Q: The target is the divalent-cation tolerance protein CutA from Pseudomonadota.

Target sequence: MQESMVIISNVPDTETANRIAQALVGRQLAACVNILPGVQSVYRWQGKVEQAQEISLFIKTRRACYAAVEAAIGELHPYDVPEIIALPINGGLPKYLEWLAQETAPPG

Starting minibinder: SNNEREIFRLREEITAAARAGDEAEIERLKAELAREMQKSSERQQERYLRILGRAFKHSIIRHGLEGEEAAATDARQERVLRELREALAAAR

Modelled complex:
Amino acid sequence: MQESMVIISNVPDTETANRIAQALVGRQLAACVNILPGVQSVYRWQGKVEQAQEISLFIKTRRACYAAVEAAIGELHPYDVPEIIALPINGGLPKYLEWLAQETAPPG
Amino acid sequence: SNNEREIFRLREEITAAARAGDEAEIERLKAELAREMQKSSERQQERYLRILGRAFKHSIIRHGLEGEEAAATDARQERVLRELREALAAAR
Repeated sequence: MQESMVIISNVPDTETANRIAQALVGRQLAACVNILPGVQSVYRWQGKVEQAQEISLFIKTRRACYAAVEAAIGELHPYDVPEIIALPINGGLPKYLEWLAQETAPPG
Repeated sequence: SNNEREIFRLREEITAAARAGDEAEIERLKAELAREMQKSSERQQERYLRILGRAFKHSIIRHGLEGEEAAATDARQERVLRELREALAAAR
């Protein structure tokens, strides 16, 4: 429960989103990956405000899996510095969090 | 795919050449990248151009470039994108 987290990463398109999501779930590094299309990112670059269309991934996993998730995203993400941030899950339905733990492999 | 792997390998080499200001190498790699991209559908070409644009910016961040060096590298990479787009359109 307090070991659970959501990892958020943004990807440029559906093909990248599917590749990463399939890899994370298939490797049991995440129990579930939500793929949220229709994200517009607004950011500053070289003194200018720019925009890009992206897809957000909400990756439900255990804290112990973070390093492996980060590595897998780095392997598969087309950007050299992909957006990868993690938020602790401070509460949730106990049966859901139990399932989350069951579907993620222990590291090593 | 093999074609996609080669495209992203060439992207890495272009970013290194752009950081170094090696115009001859940039031109050689750009031509090779255009040829590889031409093996893909028009839809996939547009996808690659979009990804490359963001990946070029992320390379500048990764290598900690700032100030004039970042601006010069960015300009070289933006020129590559513009000229790739033109070359792919001309080949259609």

A: Every structure and outcome here is computed, and none is measured.

Q: What does A70S do in the binder's helix 4?

A: It scores below the start. Neither version is placed reliably on the target, so contacts cannot explain the drop.

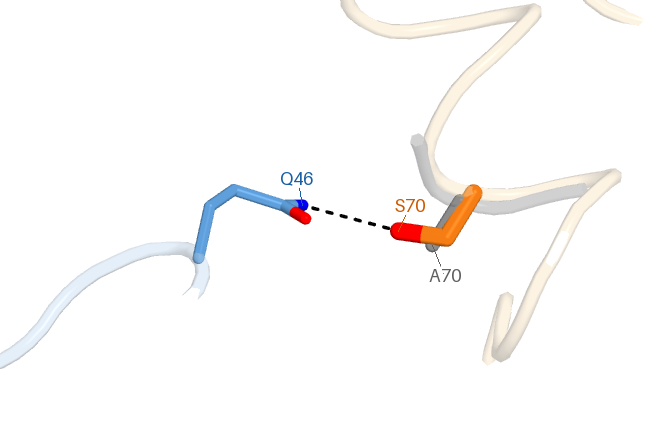
A70S near target Gln46, with the old side chain gray, the new one orange and the target blue. Throughout, dashed lines are the polar contacts of just the one model drawn; the text goes by what most predictions agree on, which may be fewer bonds.

Q: And K57W, in helix 3?

A: This also scores below the start. With lysine or tryptophan, the binder's position is uncertain.

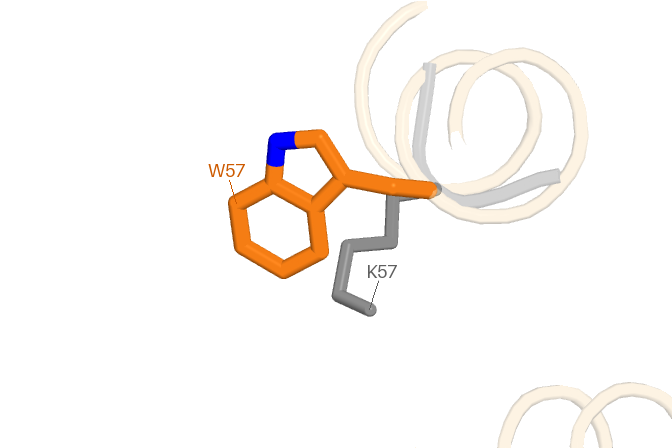
K57W, with no target residue near enough to draw.

Q: How does A55L fare in the same helix?

A: The modelled interaction gets weaker. There is still no dependable arrangement from which to read the larger side chain's effect.

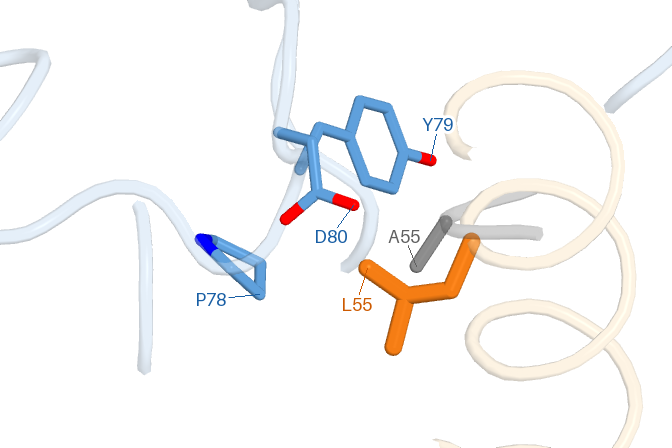
A55L with target Pro78, Tyr79 and Asp80.

Q: What about reversing a helix 3 charge with R43E?

A: It scores below the start, which remains the running best. The docking stays unresolved, leaving the cause open.

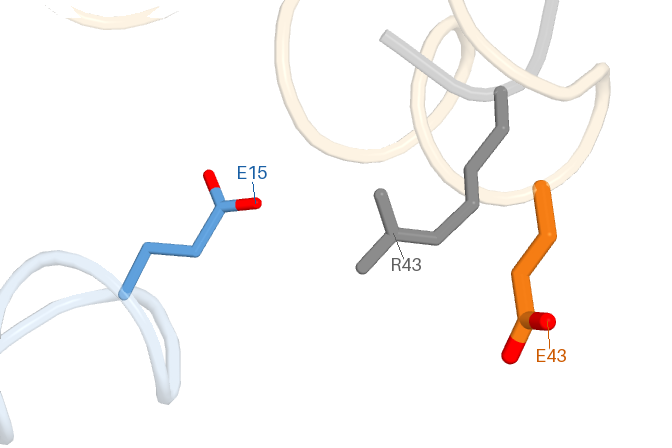
R43E beside target Glu15.

Q: What happens with R62V, also in helix 3?

A: The modelled interaction gets stronger, and this becomes the running best. The binder now has a well-defined placement, with its Val62 against target Val81. A compact nonpolar side chain probably suits that hydrophobic neighbour better than a long, charged one.

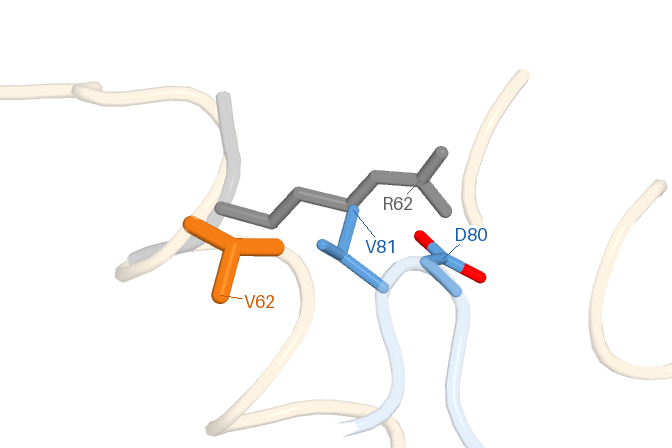
R62V with target Asp80 and Val81.

Q: With Val62 carried forward, what does R47A do in helix 3?

A: It scores far below the running best. Binder Arg47 forms salt bridges with target Asp13 and Glu15 and a hydrogen bond to Thr16, despite the like charge of target Arg19 nearby. Alanine can supply none of these, and the placement becomes unreliable.

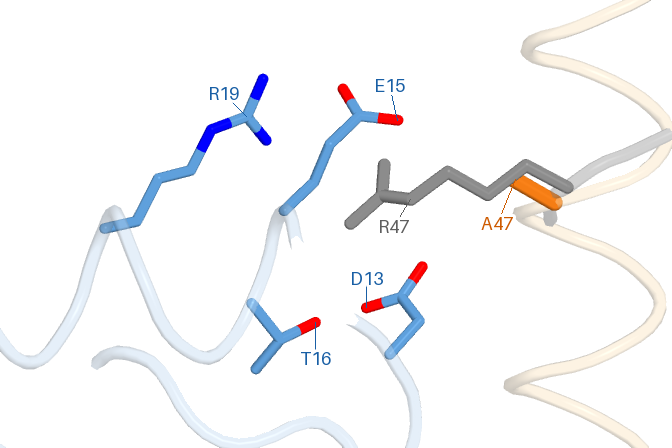
R47A with target Asp13, Glu15, Thr16 and Arg19.

Q: And the mutation A55W?

A: The modelled interaction gets much weaker. Binder Ala55 rests against target Tyr79, where a bulky indole probably has no room, and the variant finds no convincing fit.

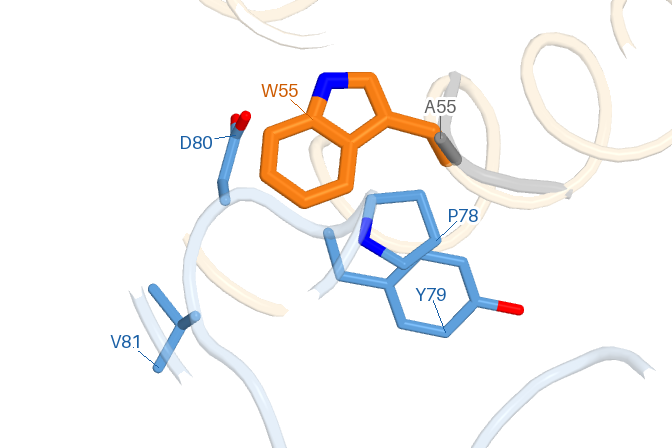
A55W with target Pro78, Tyr79, Asp80 and Val81.

Q: What comes of F8A, in helix 1?

A: This trial scores far below the running best. Binder Phe8 lies against target Pro78, a favourable pairing of aromatic and proline rings. With alanine the docking is uncertain, suggesting that this contact helps anchor helix 1.

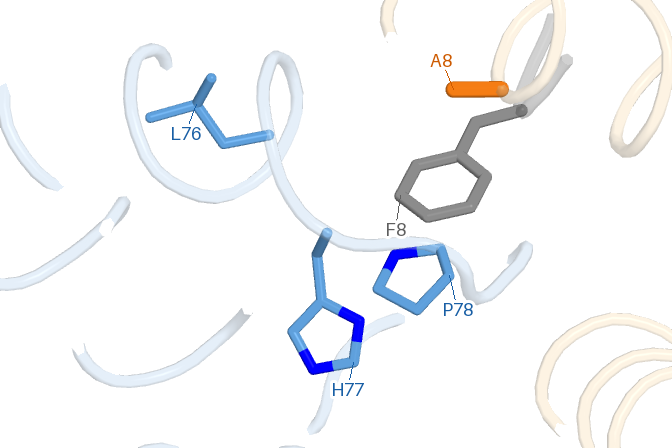
F8A with target Leu76, His77 and Pro78.

Q: How does V62K compare?

A: The predicted interaction is much weaker. Lysine replaces the valine touching target Val81, and the binder loses its defined placement. Like the original arginine, it seems too long and charged for this spot.

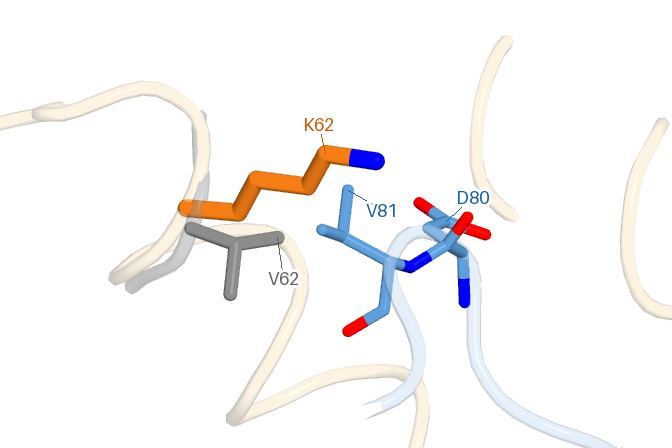
V62K with target Asp80 and Val81.

Q: What about R54M, in helix 3?

A: It scores below the running best. Binder Arg54 hydrogen-bonds to the backbone of target Gln53 and leans on Tyr79. Methionine's side chain cannot donate that bond, which may be why the variant has no reliable placement.

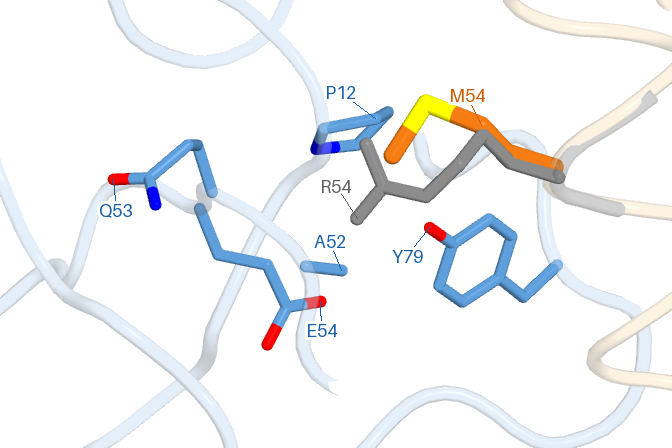
R54M with target Pro12, Gln53 and Tyr79.

Q: What does R47K do?

A: The modelled interaction weakens sharply, and the docking becomes uncertain. Lysine keeps the charge, so engaging target Asp13, Glu15 and Thr16 together probably takes arginine's reach and broad, hydrogen-bonding guanidinium group.

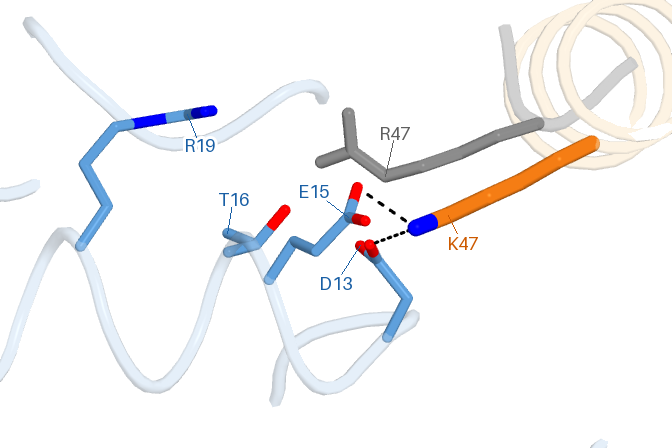
R47K with target Asp13, Glu15, Thr16 and Arg19.

Q: And E12R, in helix 1?

A: It scores above the running best and takes its place. Binder Glu12 only grazes target Asp80, whereas Arg12 hydrogen-bonds to the backbone of target His77. Removing a negative charge near Asp80 may also help. Elsewhere, binder Lys57 gains contact with target Tyr43.

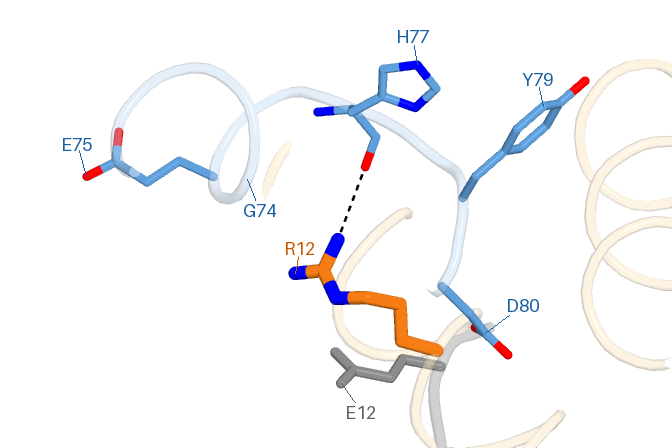
E12R with target Gly74, His77 and Asp80.

Q: With Arg12 and Val62 in place, how does A55Q fare?

A: It scores far below the running best. Glutamine replaces the small methyl group against target Tyr79, and no trustworthy placement remains. Leucine, tryptophan and glutamine differ in chemistry but are all larger than alanine, which points to limited space.

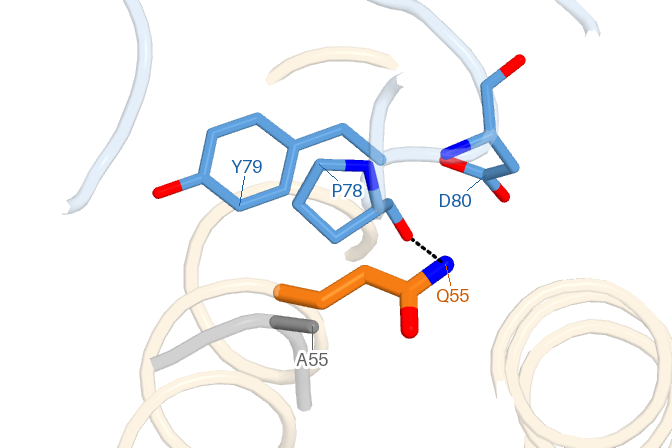
A55Q with target Pro78, Tyr79 and Asp80.

Q: What happens with R47N?

A: The modelled interaction gets much weaker, with no dependable docking. Asparagine is short and neutral, so it cannot reproduce the salt bridges to target Asp13 and Glu15.

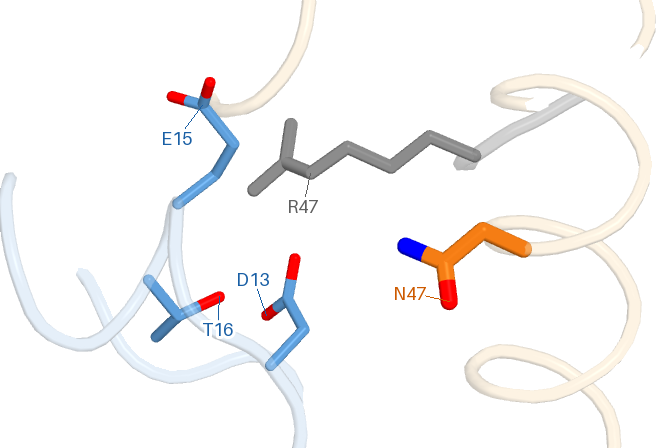
R47N with target Asp13, Glu15 and Thr16.

Q: What about R11I, in helix 1?

A: This scores far above the running best and is carried forward. Binder Arg11 makes a salt bridge with target Asp80, hydrogen-bonds to the Pro78 backbone and touches Tyr79. Ile11 trades all that for nonpolar contact with Pro78.

Meanwhile, binder Arg12 gains a hydrogen bond to the backbone of target Gly74 and settles against Pro78 and Tyr79, and binder Arg47 no longer sits close to target Arg19. The gain may come both from covering the proline and from letting the neighbouring arginine fit better.

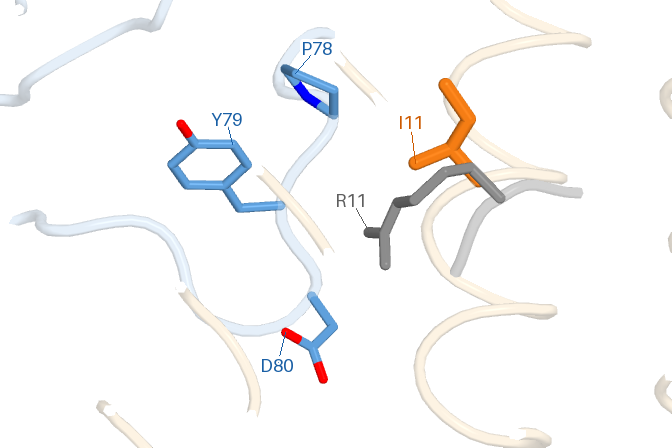
R11I with target Pro78, Tyr79 and Asp80.

Q: How does F8L do on that design?

A: It scores below the running best. Leu8 keeps contact with target Pro78 and adds Leu76, while binder Arg5 gains a salt bridge to target Glu75. However, binder Ile51 loses contact with target Pro12. That loss or the missing aromatic ring may outweigh the additions, though the contacts do not settle it.

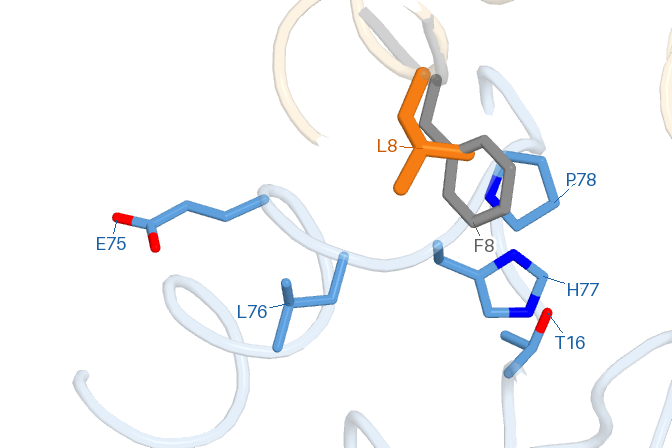
F8L with target Glu75, Leu76 and Pro78.

Q: And R12N?

A: The modelled interaction gets much weaker. Binder Arg12 bonds to the backbones of target Gly74 and His77 and lies along Pro78, Tyr79 and Asp80. Asn12 bonds to the Pro78 backbone instead and still touches Asp80, while binder Ile11 loses its contact with Pro78. The shorter side chain apparently cannot span this stretch.

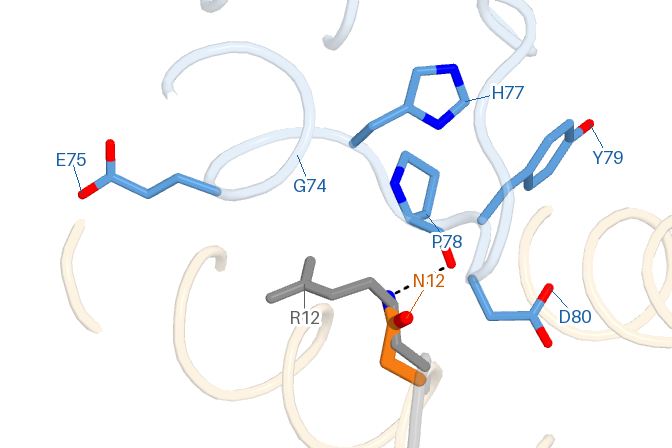
R12N with target Gly74, His77, Pro78 and Asp80.

Q: Which design is best overall?

A: The one carrying R62V, E12R and R11I, which scores far above the start and has a confidently predicted interface.

Its sequence: SNNEREIFRLIREITAAARAGDEAEIERLKAELAREMQKSSERQQERYLRILGRAFKHSIIVHGLEGEEAAATDARQERVLRELREALAAAR

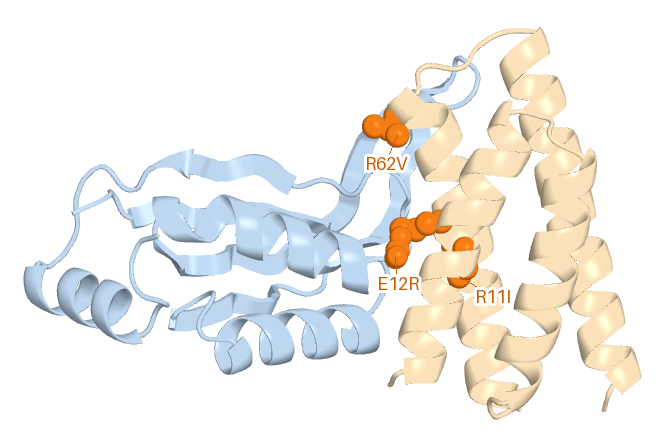
The final complex, with the target pale blue, the binder pale orange and the side chains changed by R11I, E12R and R62V as orange spheres.

Q: What does this target want from a binder?

A: The predictions favor binder helices 1 and 3 covering the target loop from His77 to Val81. That calls for aromatic Phe8 and nonpolar Ile11 against target Pro78, small Ala55 against Tyr79, and compact, hydrophobic Val62 against Val81.

Around this patch they favor arginines: binder Arg12 for the backbone of target Gly74 and His77, Arg54 for the backbone of target Pro12 and Gln53, and Arg47 for the target's acidic Asp13 and Glu15. Binder Ile60 and Ile61 also meet target Trp45, and binder Arg19, Ser59 and His63 engage target Asp80, although no trial tests them.

The predictions argue against enlarging binder position 55, putting long, positively charged side chains at 11 or 62, trimming the ring at 8, or replacing the arginines at 12, 47 and 54. At 47, even a substitute with the same charge is disfavored.